Recognition of a Campylobacter MmcQ/YjbR protein by a nanobody

A protein surface that mixes charged and aliphatic side chains poses two problems at once. A partner must cover the hydrocarbon closely enough to displace water, while compensating any polar group that it buries along the way. The largely helical site considered here, on an MmcQ/YjbR family DNA-binding protein from Campylobacter, was such a surface. Every structure and binding outcome below came from computation rather than experiment.

Target sequence: MMPVRKRVFSYIEEKFGSQGERIFDKHPEFAVFRHAKNRKWFAVFMRVDGGKLGLKSAHELEILNLKCKPDLAAILRDGDQILPAYHMNKKHWISVNLSSKIAPGQVEDLIDLSFELTR

Starting nanobody: DVQLVESGGGLVQAGGSLRLSCAASGFPLGSSITYWGRQAPGKGREWVSGILSNSDTAYYASSVKGRFTISRDNAKNTLYLQMNNLKPEDTALYYCATYRYSLGASESDRDYWGQGTQVTVSS

Residues are numbered sequentially along each chain, not by an antibody scheme. In the starting model, the binder's CDR2 lay against target G105, Q106 and D109, and its CDR3 reached target K69 and E116. Binder I33 in CDR1 rested on target L113, and framework W47 covered target D71, L72 and I75. Each candidate was made from, and compared with, the best design so far, called the baseline.

Candidate 1 was S53P+D109S. Binder S53 in CDR2 had hydrogen-bonded to target D109 through backbone and side chain, while the binder's own D109, in CDR3, had only grazed target K69. Under this variant, predicted interaction with the target was strongly favoured, and it became the baseline. P53 packed against target D109, and both binder S109 and the backbone of binder S102 gained hydrogen bonds to target E116. Proline may have stiffened CDR2, and serine may have relieved repulsion near E116, but neither mutation was tested alone.

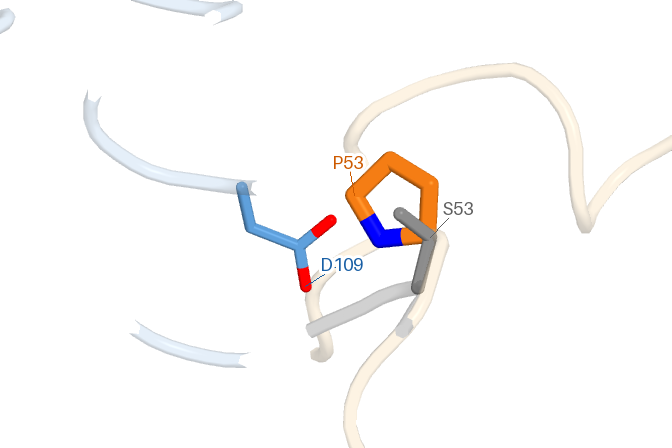
Binder S53P beside target D109, with the old side chain in gray, the new one in orange and the target residue in blue. Here and below, any dashes link polar atoms that lie close in one sampled model; the description keeps to bonds found in a majority of the models.

Candidate 2 was L52F+Y99N. Binder L52 in CDR2 had rested on target D109 and L110, and Y99 in CDR3 on target L113 and L117. The prediction marked this as probably a far worse binder, and it was set aside. F52 kept the leucine's partners, but N99 scarcely reached L113, and binder S102 and S109 lost their hydrogen bonds to target E116. Removing an aromatic cover from the leucines was a plausible cost, although the bulkier F52 could also have contributed.

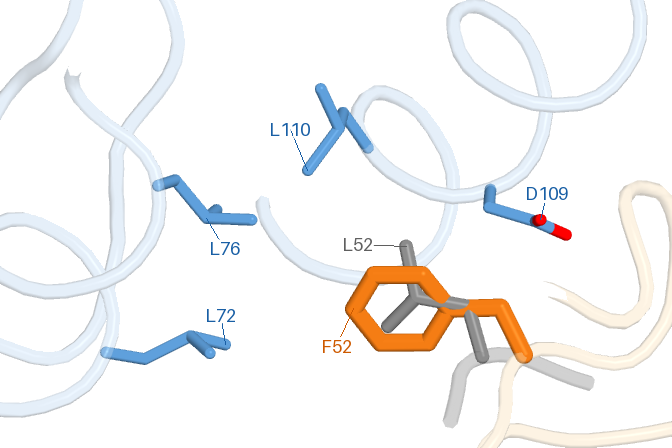
Binder L52F with target L72, L76, D109 and L110.

Candidate 3 was Y59K. This CDR2 tyrosine had lain against target L76 and hydrogen-bonded to target Q106. Relative to the baseline, Y59K greatly lowered predicted affinity and was not kept. The nanobody adopted a different pose, with K59 against target I75 and D78 and hydrogen-bonded to the backbone of target R77. A flexible, charged chain apparently could not replace a ring that offered both a broad nonpolar face and a well-placed hydroxyl.

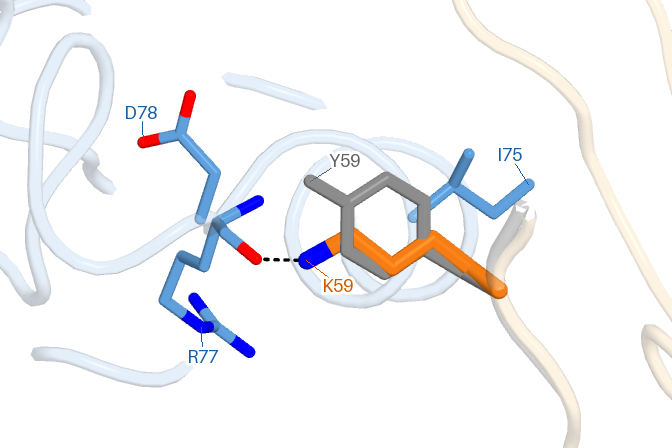
Binder Y59K with target I75, R77 and D78, the old binder superimposed on the new pose.

Candidate 4 was S55Y. Binder S55 in CDR2 had touched target Q106 and hydrogen-bonded to target D109 through backbone and hydroxyl. The computed outcome for binding was a decline, so serine stayed. Y55 leaned on target G105 and made no hydrogen bond to D109. The ring was probably too large to let this part of the loop settle around the carboxylate.

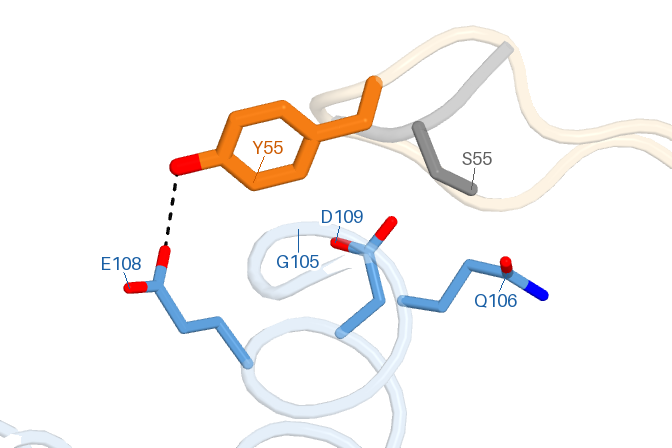
Binder S55Y with target G105, Q106, E108 and D109.

Candidate 5 was N54D. Binder N54, also in CDR2, had packed against target D109 and hydrogen-bonded to it through backbone and side chain. With this mutation, binding was expected to be far poorer, and the baseline stood. No reliable pose emerged. Aspartate resembles asparagine in shape but replaces a hydrogen-bond donor with a negative charge, which would presumably be repelled by target D109 and its acidic neighbours.

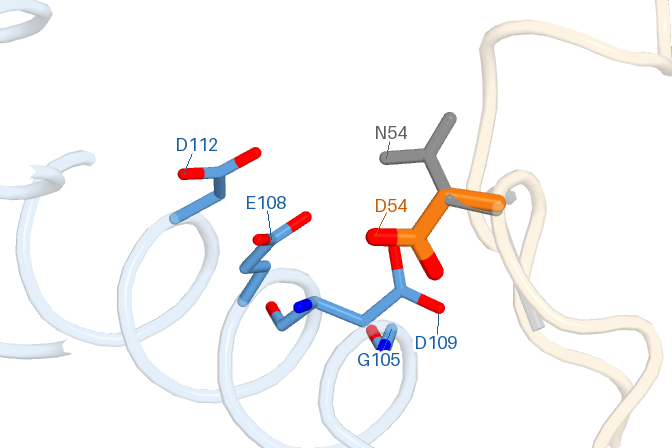
Binder N54D laid onto the earlier design's pose, with target G105, E108, D109 and D112.

Candidate 6 was Y59M, replacing the binder tyrosine that spanned target L76 and Q106. Under this variant, modelled interaction with the target was disfavoured, and tyrosine was retained. M59 packed against target L72 and L76, and binder L52 gained contact with Q106, but the hydrogen bond from position 59 was gone. Methionine seemed to supply only the nonpolar part of tyrosine's role, consistent with a smaller penalty than lysine incurred.

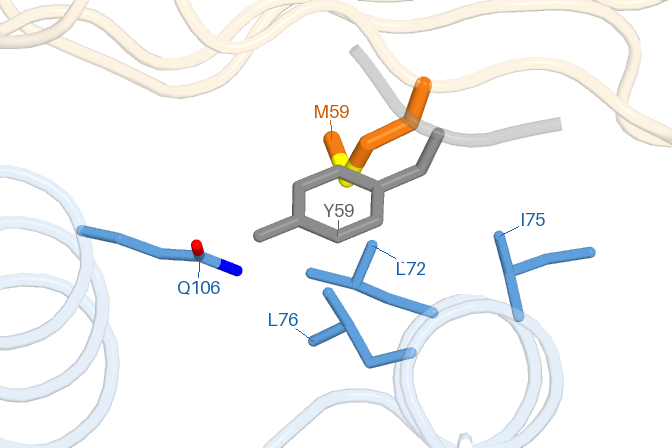
Binder Y59M with target L72, I75, L76 and Q106.

Candidate 7 was S55T, at the binder serine that touched target Q106 and hydrogen-bonded to target D109. It was predicted to be a worse binder and was dropped. T55 contacted target G105 and Q106 without the bonds to D109, and binder Y101 lost its contact with target L113. Threonine retains a hydroxyl, so its added methyl group was probably enough to disturb the local geometry.

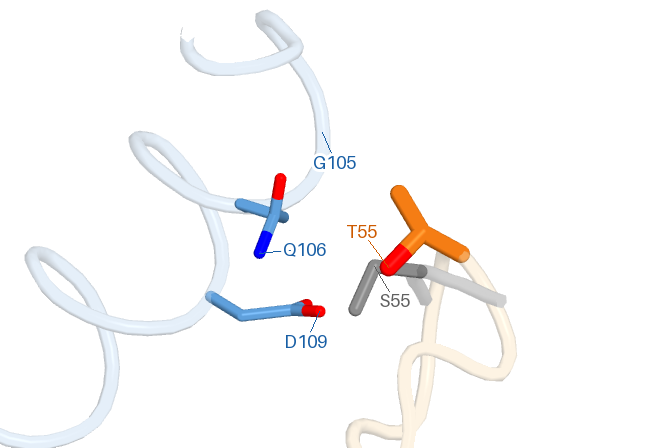
Binder S55T with target G105, Q106 and D109.

Candidate 8 was P53S+S109Y. Binder P53 had rested on target D109, and binder S109 had hydrogen-bonded to target E116. Against the baseline, the pair sharply lowered computed affinity and was discarded. The complex could not be modelled with confidence. Restoring serine may have loosened CDR2, or tyrosine may have crowded CDR3 near E116, but the effects of the two positions again could not be separated.

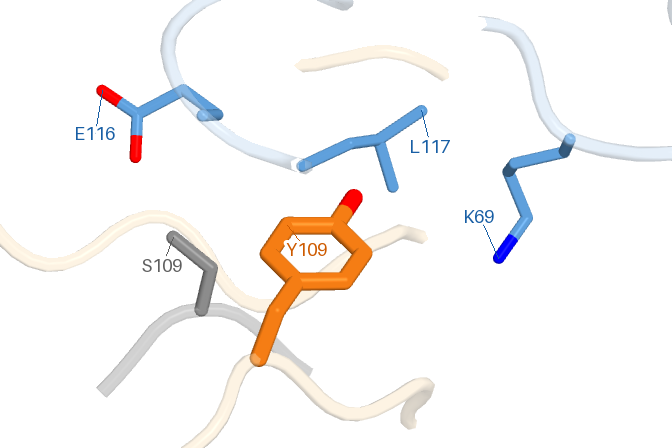
Binder S109Y laid onto the earlier design's pose, with target K69, E116 and L117.

Candidate 9 was S55R, again exchanging the binder serine held between target Q106 and D109. The predicted result for binding was a steep decline, leaving the baseline unchanged. There was no dependable pose from which to read new contacts. Although arginine complements an acidic surface in charge, its result, together with those of tyrosine and threonine, suggested that small size mattered more here.

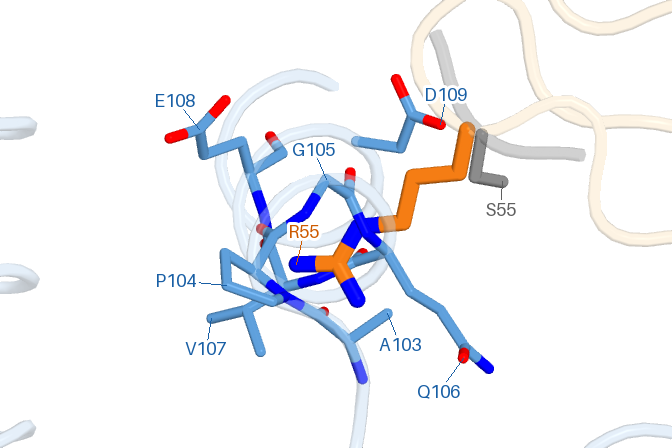
Binder S55R laid onto the earlier design's pose, with the target segment from A103 to D109.

Candidate 10 was D56G. This CDR2 aspartate had made no consistent contact with the target. With glycine in its place, binding was expected to be better, and the candidate became the baseline. G56 only brushed target D109, so direct contacts did not explain the gain. Removing a negative charge near an acidic surface may have helped, as may the greater backbone freedom of glycine.

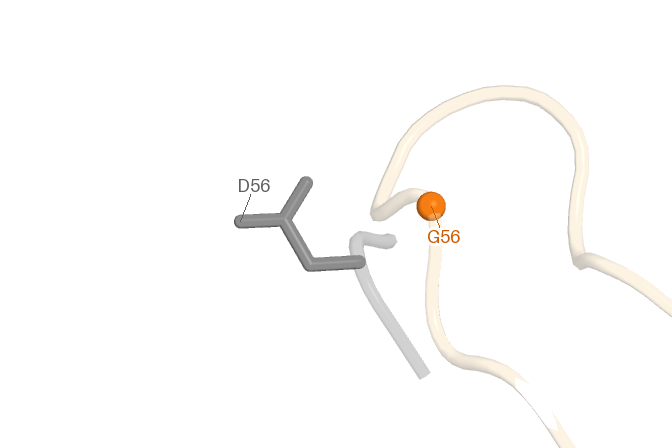
Binder D56G, with no target residue near enough to be drawn.

Candidate 11 was N54E+Y101F. Binder N54 had hydrogen-bonded to target D109 through backbone and side chain, and Y101 in CDR3 had lain on target L113 and E116. Under this variant, predicted interaction was disfavoured, and neither mutation was kept. E54 preserved only the backbone bond, while F101 held the tyrosine's contacts and added target D112. An acid at position 54 was the likelier cause, given N54D, although a cost from Y101F could not be excluded.

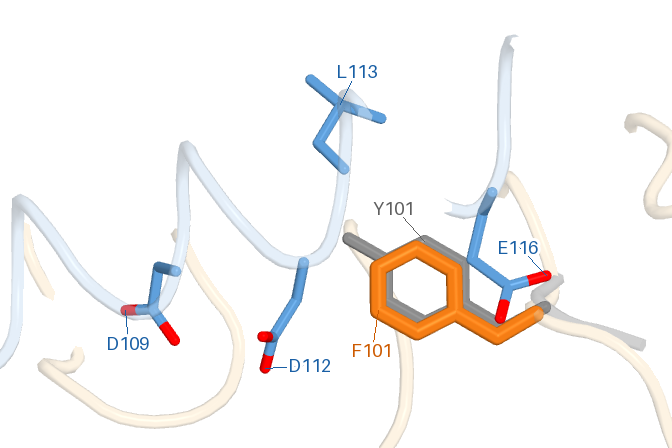
Binder Y101F with target D109, D112, L113 and E116.

Candidate 12 was Y99E+D111K, both in CDR3. In the baseline, binder Y99 had covered target K69, L113 and L117, and binder D111 had formed a salt bridge with K69. The computation indicated a much worse binder, which was not carried forward. Its pose was uncertain. Placing a carboxylate against leucines and facing one lysine with another could each have been costly, and their shares remained unknown.

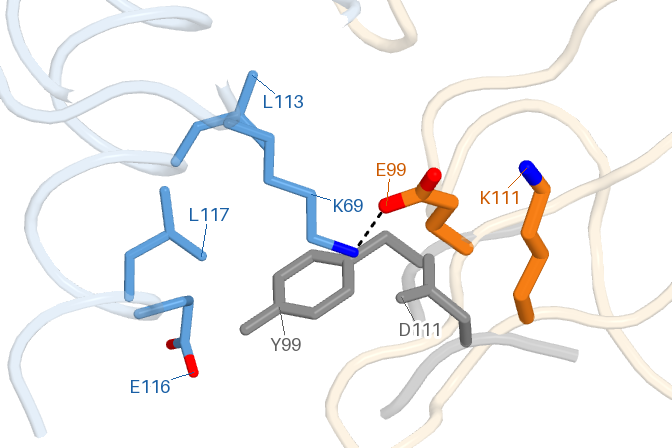
Binder Y99E+D111K with target K69, L113, E116 and L117.

Candidate 13 was T57Y+S102E. Binder T57 in CDR2 had touched target Q106, and the backbone of S102 in CDR3 had hydrogen-bonded to target E116. The pair kept predicted affinity at about the baseline level and was not adopted. Y57 still met Q106, whereas E102 only skimmed target E116 and R119. Binder L103 gained packing against target F16 and D112, and the backbone of binder A105 bonded to R119. These additions may have offset the lost bond to E116.

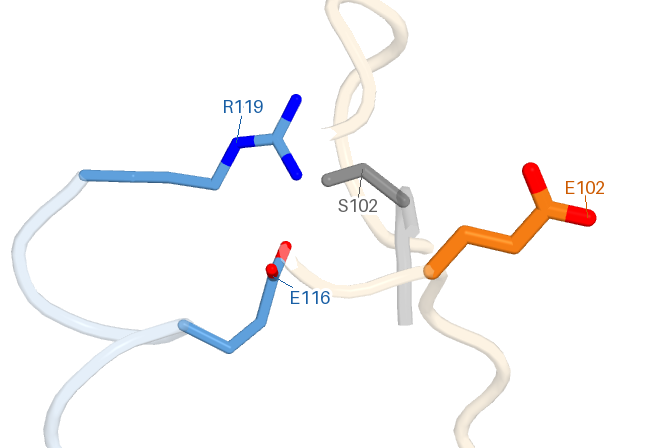
Binder S102E with target E116 and R119.

Candidate 14 was N54K, at the binder asparagine whose backbone and amide both engaged target D109. The modelled outcome for binding was an improvement, and the candidate became the baseline. K54 retained the backbone bond to D109, packed against target E108, formed a salt bridge with it, and hydrogen-bonded to target Y11. These gains apparently outweighed the nearby like charge of target K15. A preference for positive charge also fitted the poorer results of both candidates with an acid here.

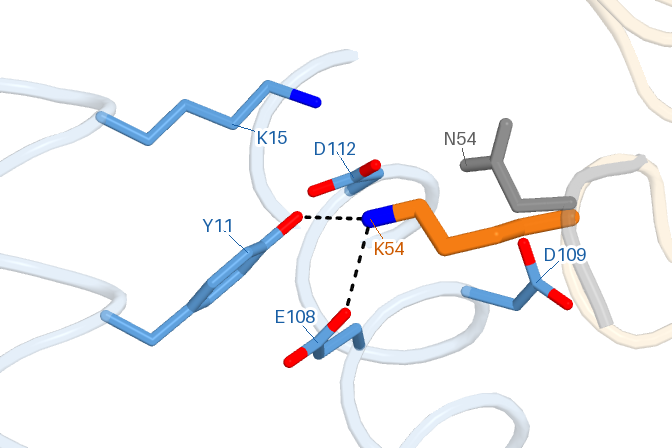
Binder N54K with target Y11, K15, E108, D109 and D112.

Candidate 15 was S102A. Binder S102 had hydrogen-bonded through its backbone to target E116 and rested against target R119. With alanine substituted, binding was expected to be comparable, and serine was left in place. A102 preserved both contacts, suggesting that the hydroxyl contributed little to an interaction made chiefly by the main chain.

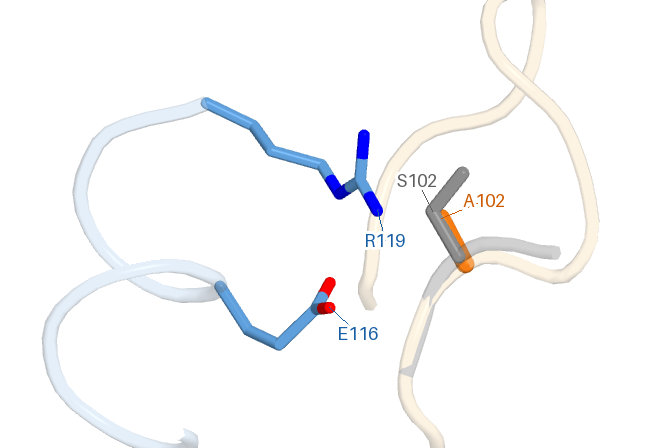
Binder S102A with target E116 and R119.

The best design overall was candidate 14, which carried S53P+N54K+D56G+D109S. It was predicted to bind far better than the starting nanobody, and its interface was modelled with confidence.

Final nanobody: DVQLVESGGGLVQAGGSLRLSCAASGFPLGSSITYWGRQAPGKGREWVSGILPKSGTAYYASSVKGRFTISRDNAKNTLYLQMNNLKPEDTALYYCATYRYSLGASESSRDYWGQGTQVTVSS

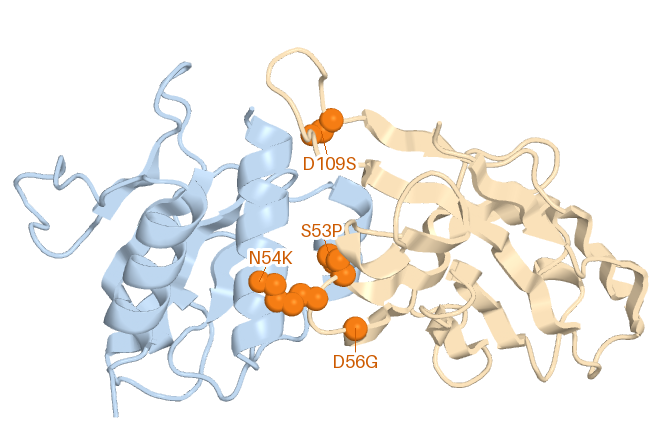
The final complex, with the target in pale blue, the binder in pale orange and the side chains that differ from the start as orange spheres.

Around target E108 and D109, the predictions favoured a CDR2 that offered hydrogen-bond donors and well-placed positive charge. Binder position 54 suited lysine, position 55 suited a small serine bonded to D109, and position 56 did better with glycine than aspartate. Binder P53 and S109, the latter bonded to target E116, were supported only as a pair.

Over the target's aliphatic patches, the favoured designs kept aromatic side chains. Binder Y59 combined packing on target L76 with a hydrogen bond to target Q106, and binder Y99 covered target L113 and L117, near the salt bridge from binder D111 to target K69. Y99 and D111 were changed only in double mutants, and binder W47 and I33 supplied packing that was never varied. Binder position 102 accepted serine or alanine with its backbone bond intact.

The predictions argued against acids at binder position 54, side chains larger than serine at 55, and loss of the tyrosine at 59. With less certainty, they also argued against replacing Y99 with a smaller polar residue or reversing the charge of D111.